Pairing strands with a DUF1874 protein

The starting design is an 81-residue minibinder that lies along its target, a DUF1874 domain-containing protein, and grips it through two strands.

Target: MVYLLNGPILTDFGLYRYKKISILQAKKILKENKFVSAIGHEATAIFLSELLELDIKYNRIAIKMKQGDLAIVFHLLTRLKEGQVLNIKELCSKDYTLGILKRLE

Starting binder: QPPPLPLRDGVEIEQRLTRDGEVVVVGVSYDGEDDDEEFEVPFKQLIVDLDTGTVTEAVIRITRHRGRFTAEAYFFDRRRQ

The predicted pose of the binder on its target:
Amino acid sequence: MVYLLNGPILTDFGLYRYKKISILQAKKILKENKFVSAIGHEATAIFLSELLELDIKYNRIAIKMKQGDLAIVFHLLTRLKEGQVLNIKELCSKDYTLGILKRLE
Amino acid sequence: QPPPLPLRDGVEIEQRLTRDGEVVVVGVSYDGEDDDEEFEVPFKQLIVDLDTGTVTEAVIRITRHRGRFTAEAYFFDRRRQ
Repeated sequence: MVYLLNGPILTDFGLYRYKKISILQAKKILKENKFVSAIGHEATAIFLSELLELDIKYNRIAIKMKQGDLAIVFHLLTRLKEGQVLNIKELCSKDYTLGILKRLE
Repeated sequence: QPPPLPLRDGVEIEQRLTRDGEVVVVGVSYDGEDDDEEFEVPFKQLIVDLDTGTVTEAVIRITRHRGRFTAEAYFFDRRRQ
């Protein structure tokens, strides 16, 4: 299964591999695979939809990755103010990273 | 305390989350050229126990010095409030 996560989060014992990836790599993976969004805030989902050119919905769920599962990880480096709606002009490349998390075992 | 920085470009971490809830770094790779580049990266992640809702913050500090990697994990227990 492919997931979209807000932040690098581990929920089960296992072996994991993580690295940063580009926007293009993230778009390719999410467009070429079915995925489950675990983005728990509407503002974040709106931003990611514009950034990745996908229809990403917010979904407040907990994810337990299984062996072989893969996640695209949105890692926000700045804190949104309460009620603030993200826009791409307010977030530069320095304000977030994208990564890939894989559960190997 | 300053916030942890994101993982540095070109670094890949392989880590084990144990049944005891500890993180052990199994390996680190860096795809930079063979050079004398040295760096330190504090990488922050969350560990969530889905049964109890307990959240633990783990910070992995990765240091490369003279082509060698060391990695240390630091744990901060964050209870549900």

The binder's first strand makes backbone hydrogen bonds from I13, Q15 and L17 to the target's Y18, Y16 and G14. Its third strand bonds through L46 and V48 to the target's loop at P8 and L10. Salt bridges reach the target's R17, K20 and E105. All structures here are computed, and every effect on binding is a prediction rather than a measurement. Each variant changes the binder and is compared with the incumbent, the best design so far.

The L7I, R19M, F43L variant's predicted affinity for the target decreases sharply. In the incumbent, L7 rests against the target's Y18 and K19, R19 against its F13, and F43 against its P8 and Y18. The variant cannot be placed reliably, so there are no new contacts to explain the loss.

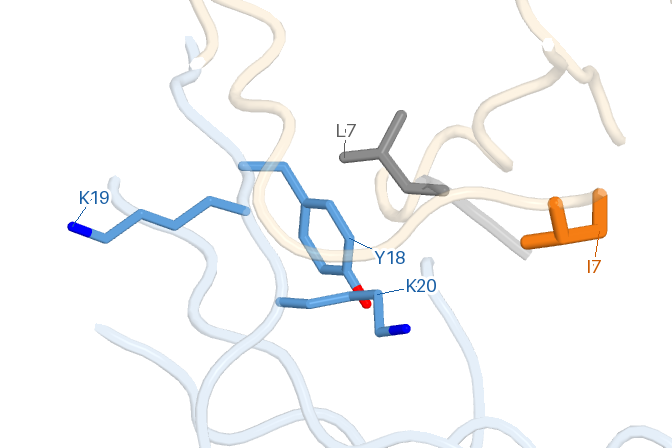
L7I near the target's Y18, K19 and K20, with the variant overlaid on the earlier pose, the old side chain gray, the new one orange and the target's residues blue. Dashes in these pictures mark polar contacts in a single prediction; the text goes by what most predictions agree on, which may be fewer bonds.

In the E12L, I13T, L17N variant, the binder's modelled hold is much weaker. Again no trustworthy arrangement emerges. Leucine cannot keep E12's salt bridge to the target's R17, and polar asparagine seems a poor substitute for L17 against the target's L10 and F13.

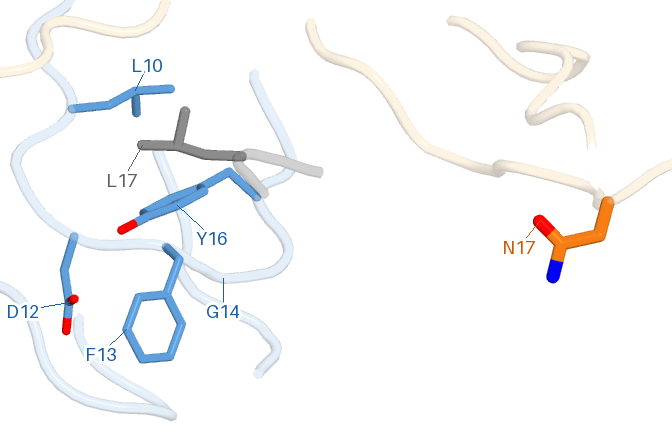
L17N near the target's L10, D12 and F13, overlaid on the earlier pose.

As a result of F43L, A73V and R80L, predicted affinity decreases. Leucine 43 only grazes the target's P8 and loses its Y18. That is the visible cost, though positions 73 and 80, which have no lasting target contact before or after, could matter through the fold.

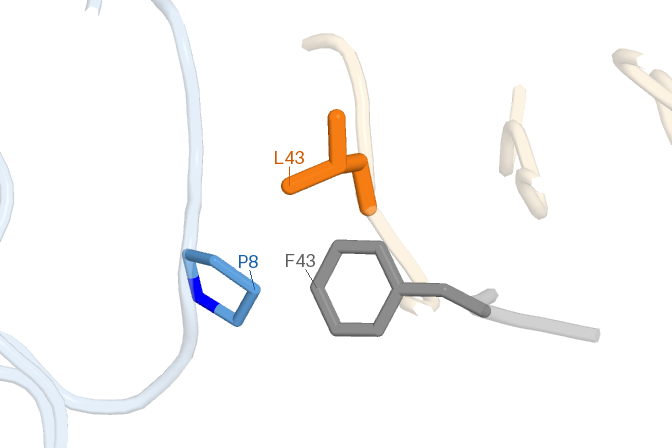
F43L beside the target's P8, with the old binder overlaid on the new pose.

With Q15M, K44P and Q45L, the binder is predicted to bind more avidly. M15 keeps its backbone bond to the target's Y16 and now packs against it too. P44 settles on the target's H75, which lysine only brushed, and L45 adds the target's L10 to its P8 contact. The binder's V26 also meets the target's L15. Replacing three polar side chains plausibly buries more nonpolar surface, though the credit cannot be divided. This variant becomes the incumbent.

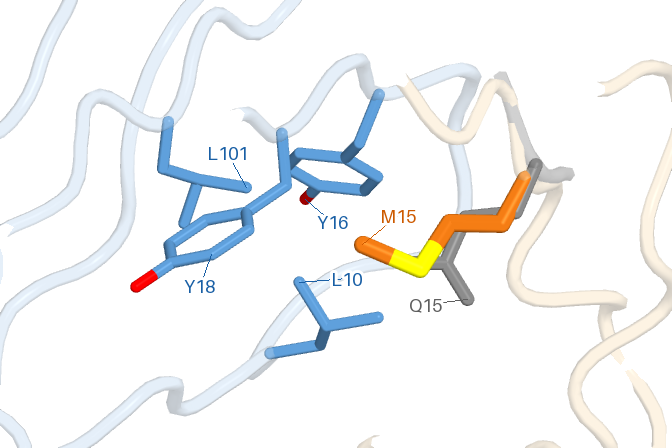
Q15M among the target's L10, Y16, Y18 and L101.

Set I13V, L17V, F43Y and P44N against the incumbent, and the predicted advantage goes to the incumbent. V13 and Y43 preserve their predecessors' contacts. V17 trades the target's D12 for its Y16, while N44 gives up the packing on the target's H75. New contacts between the binder's N-terminus and the target's R79 apparently do not compensate.

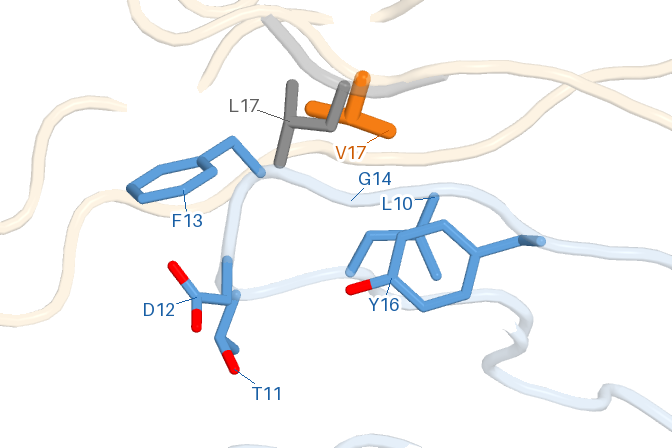
L17V beside the target's L10, D12, F13 and Y16.

The P3R, E12K, I47G variant's computed affinity falls steeply. Its position on the target is uncertain. Lysine 12 would bring positive charge up to the target's R17 and K19, and glycine could loosen the third strand between the hydrogen-bonding L46 and V48.

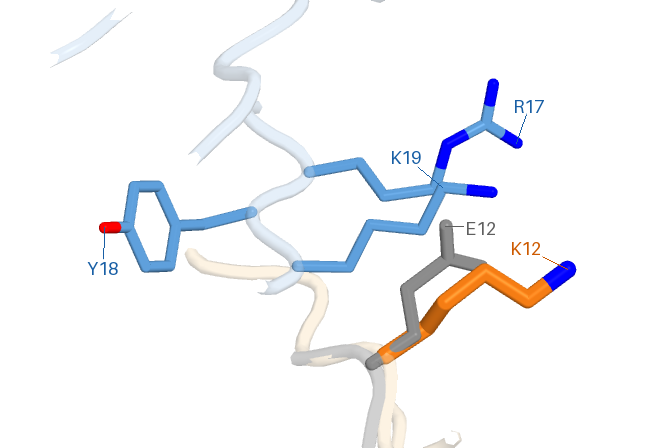
E12K beside the target's R17, Y18 and K19.

In the I13E, V26M, F43V, P44H variant, the predicted hold is about unchanged. E13 keeps the backbone bond to the target's Y18, and M26 stays on its L15. Packing on the target's P8 and H75 fades, while the binder's P2 and L7 gain contacts, perhaps offsetting that. A ring at 43 seems dispensable in this setting. The incumbent stays.

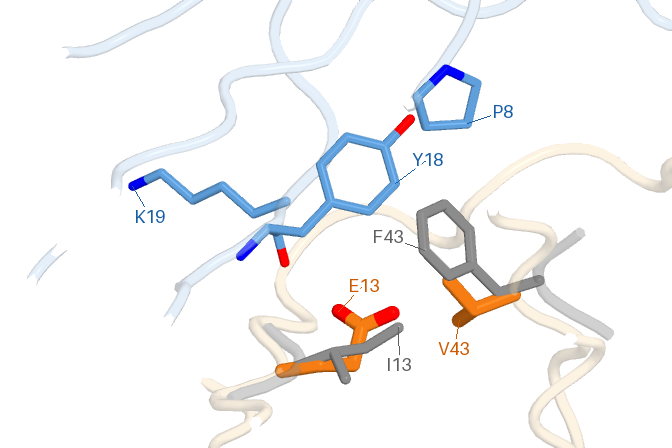
I13E and F43V with the target's P8, Y18 and K19.

As a result of I13Y, R16K, V26A and F43Y, expected affinity drops a long way. No dependable complex is modelled, leaving the cause open. The changes put at risk R16's salt bridge to the target's E105, and the packing of both R16 and V26 on its L15.

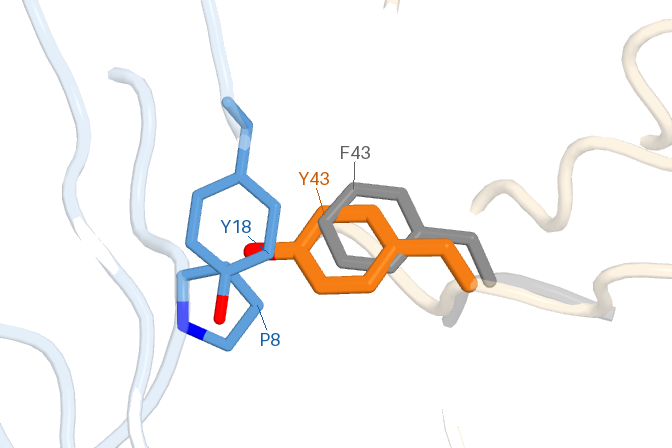
F43Y near the target's P8 and Y18.

With L7V, V11S, E12Q and F43Y, the model has the binder binding less avidly. The shorter V7 no longer reaches the target's Y18, and the neighboring P6 leaves its L77, suggesting a looser N-terminal loop. Y43 loses the target's P8, while S11 and Q12 touch the same residues as their predecessors.

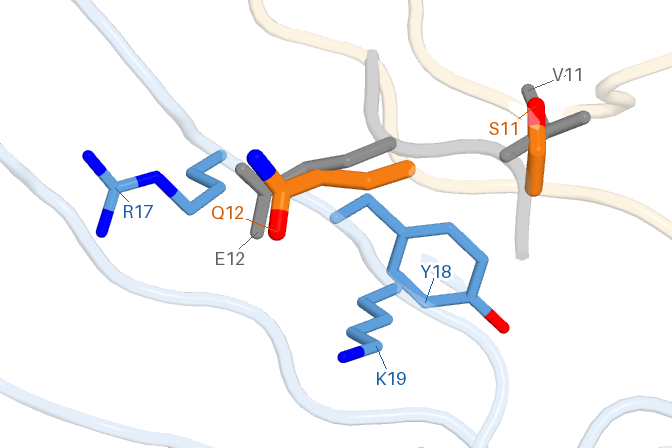
E12Q and V11S with the target's R17, Y18 and K19.

Between the L7R, V11L, I13R, L17V variant and the incumbent, the prediction strongly favors the incumbent. R7 leaves the target's Y18, although R13 now packs there, and L11 remains marginal. V17 keeps its backbone bond but loses the target's L10 and D12, suggesting that valine fills this spot less well than leucine.

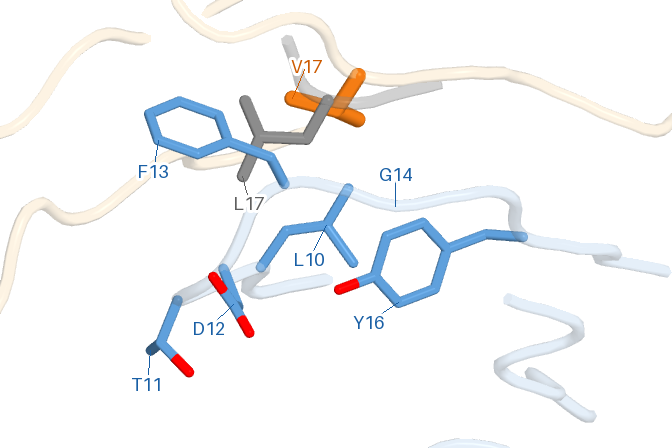
L17V with the target's L10, D12, F13 and Y16.

The R16K, L45Y, V48F variant's predicted affinity decreases greatly. Lysine 16 keeps the charge but loses the bridge to the target's E105 and scarcely meets its L15, so arginine's reach and broad tip may matter. Bulky F48 shifts from the target's I9 to its T11, while Y45 retains leucine's contacts.

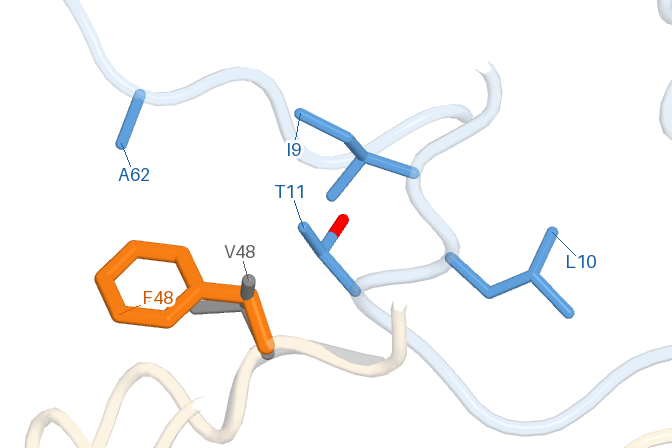
V48F among the target's I9, L10, T11 and A62.

In the P4Y, L17S, L45Y variant, the computed hold is far weaker. Small, polar S17 loses the target's D12 and F13, Y45 loses its L10, and the binder's M15 stops packing on the target's Y16. Y4 adds the target's R79, which seems little return for thinning this largely hydrophobic cluster.

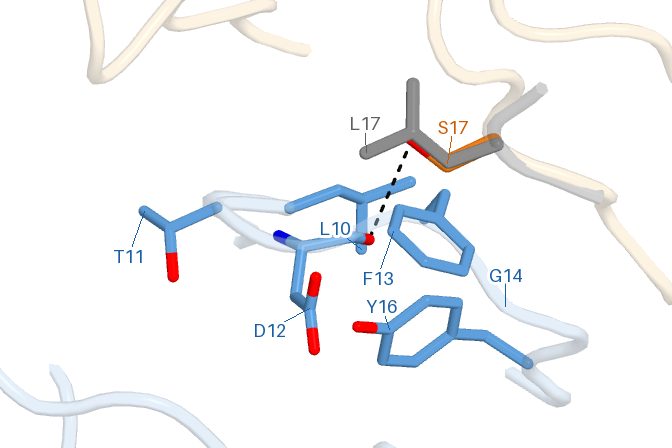
L17S beside the target's L10, D12 and F13.

As a result of P6N, L7I, M15H and L50F, modelled affinity declines. N6 only skims the target's L77, where proline packed, and F50 swaps the target's K64 for its A62. I7 and H15 keep the old contacts, so no single cause stands out.

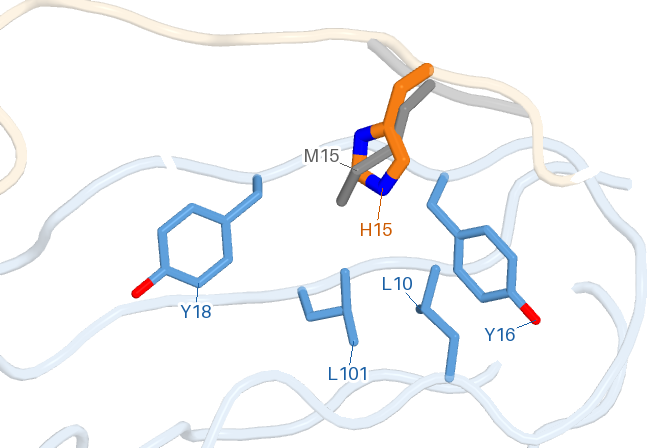
M15H among the target's L10, Y16, Y18 and L101.

With I13V, E37A, V41T and F75Y, the binder is expected to bind more avidly. V13 makes the same backbone bond to the target's Y18, and the other three have no steady target contact. Elsewhere, the binder's L7 gains a hydrogen bond to the target's K20, E12 regains its bridge to R17, and E14 meets L104, while a few packing contacts lapse. The benefit may be indirect, since the changed residues' own contacts do not explain it. This variant becomes the incumbent.

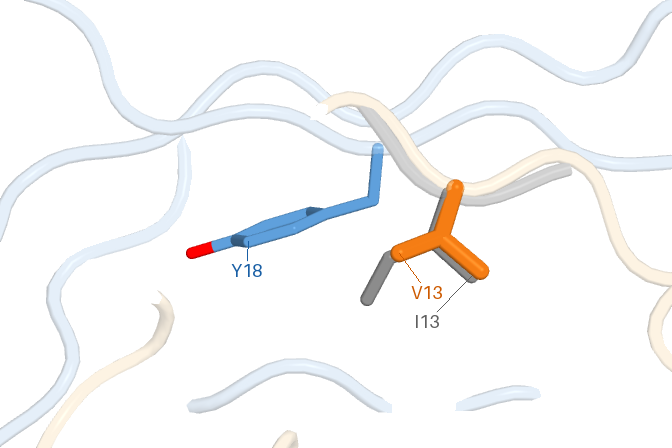
I13V beside the target's Y18.

Compare Q1W, E12R, V13R and L17F with that incumbent, and the variant is at a predicted disadvantage. R12 replaces a salt bridge with like charge beside the target's R17, a likely penalty. R13 and F17 keep their predecessors' contacts, though the binder's M15 stops packing on the target's Y16. W1 finds no steady partner.

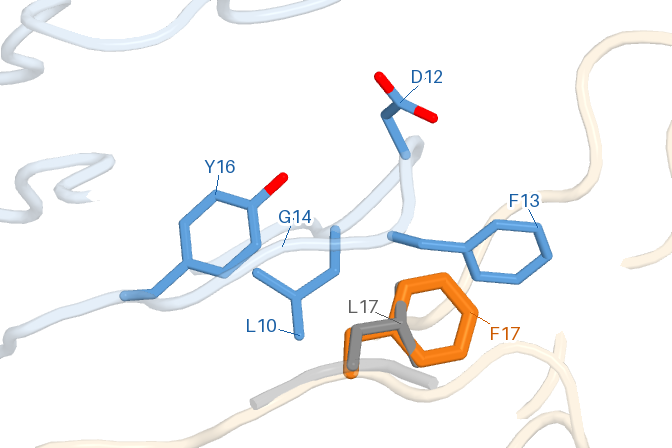
L17F with the target's L10, D12, F13 and Y16.

The P2S, L45E, I47V, L50V variant's predicted affinity decreases sharply. Glutamate 45 leaves the target's P8 and L10, as might be expected of a charge facing nonpolar side chains. The shorter V50 loses the target's T11 and K64, V47 loses a faint contact, and S2 stays peripheral. The third strand's side chains appear to be letting go.

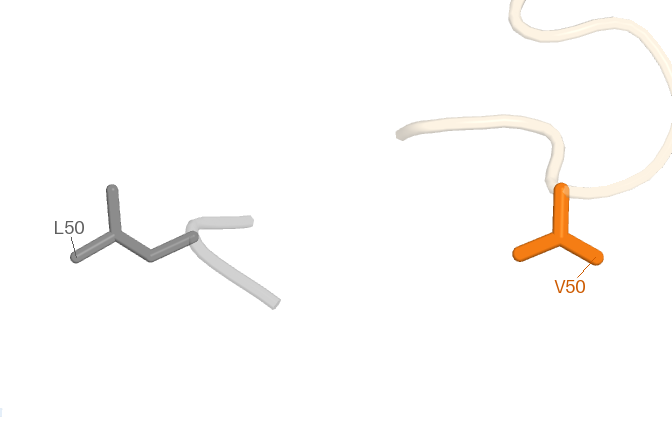
L50V, with the old binder overlaid on the new pose and no target residue near enough to draw.

The best design carries Q15M, K44P and Q45L together with I13V, E37A, V41T and F75Y. It has a confidently modelled interface and is predicted to bind far better than the start.

Final binder: QPPPLPLRDGVEVEMRLTRDGEVVVVGVSYDGEDDDAEFETPFPLLIVDLDTGTVTEAVIRITRHRGRFTAEAYYFDRRRQ

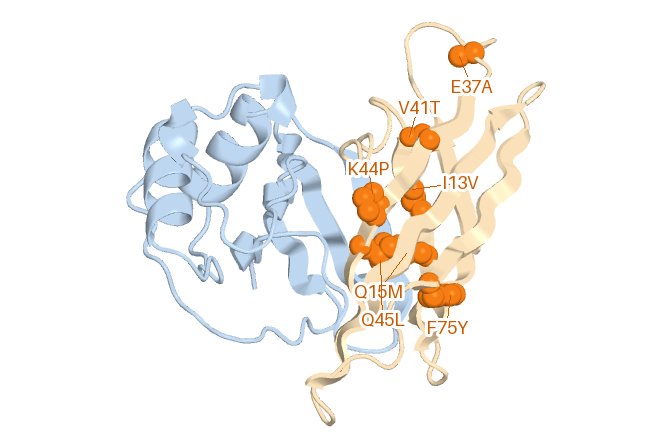
The final complex, with the target pale blue, the binder pale orange and the side chains that differ from the start as orange spheres.

Because the changes came in groups, preferences at single positions are inferences. The predictions favor keeping the backbone bonds from binder positions 13, 15, 17, 46 and 48, with hydrophobic side chains around them: M15 on the target's Y16, L17 on its L10 and F13, P44 on H75, L45 on P8 and L10, and V48 on I9. The binder's P6, L7, F43 and L50 cover the edges. Position 13 bonds through its backbone and tolerates valine, isoleucine or glutamate.

They also favor complementary charge, with the binder's E12 and E14 facing the target's R17, D9 facing its K20, and R16 facing its E105. The changes to avoid, by these predictions, are positive charge at binder position 12, lysine at 16, small or polar residues at 17, glutamate or tyrosine at 45, a bulky ring at 48, and shorter side chains at 7 and 50.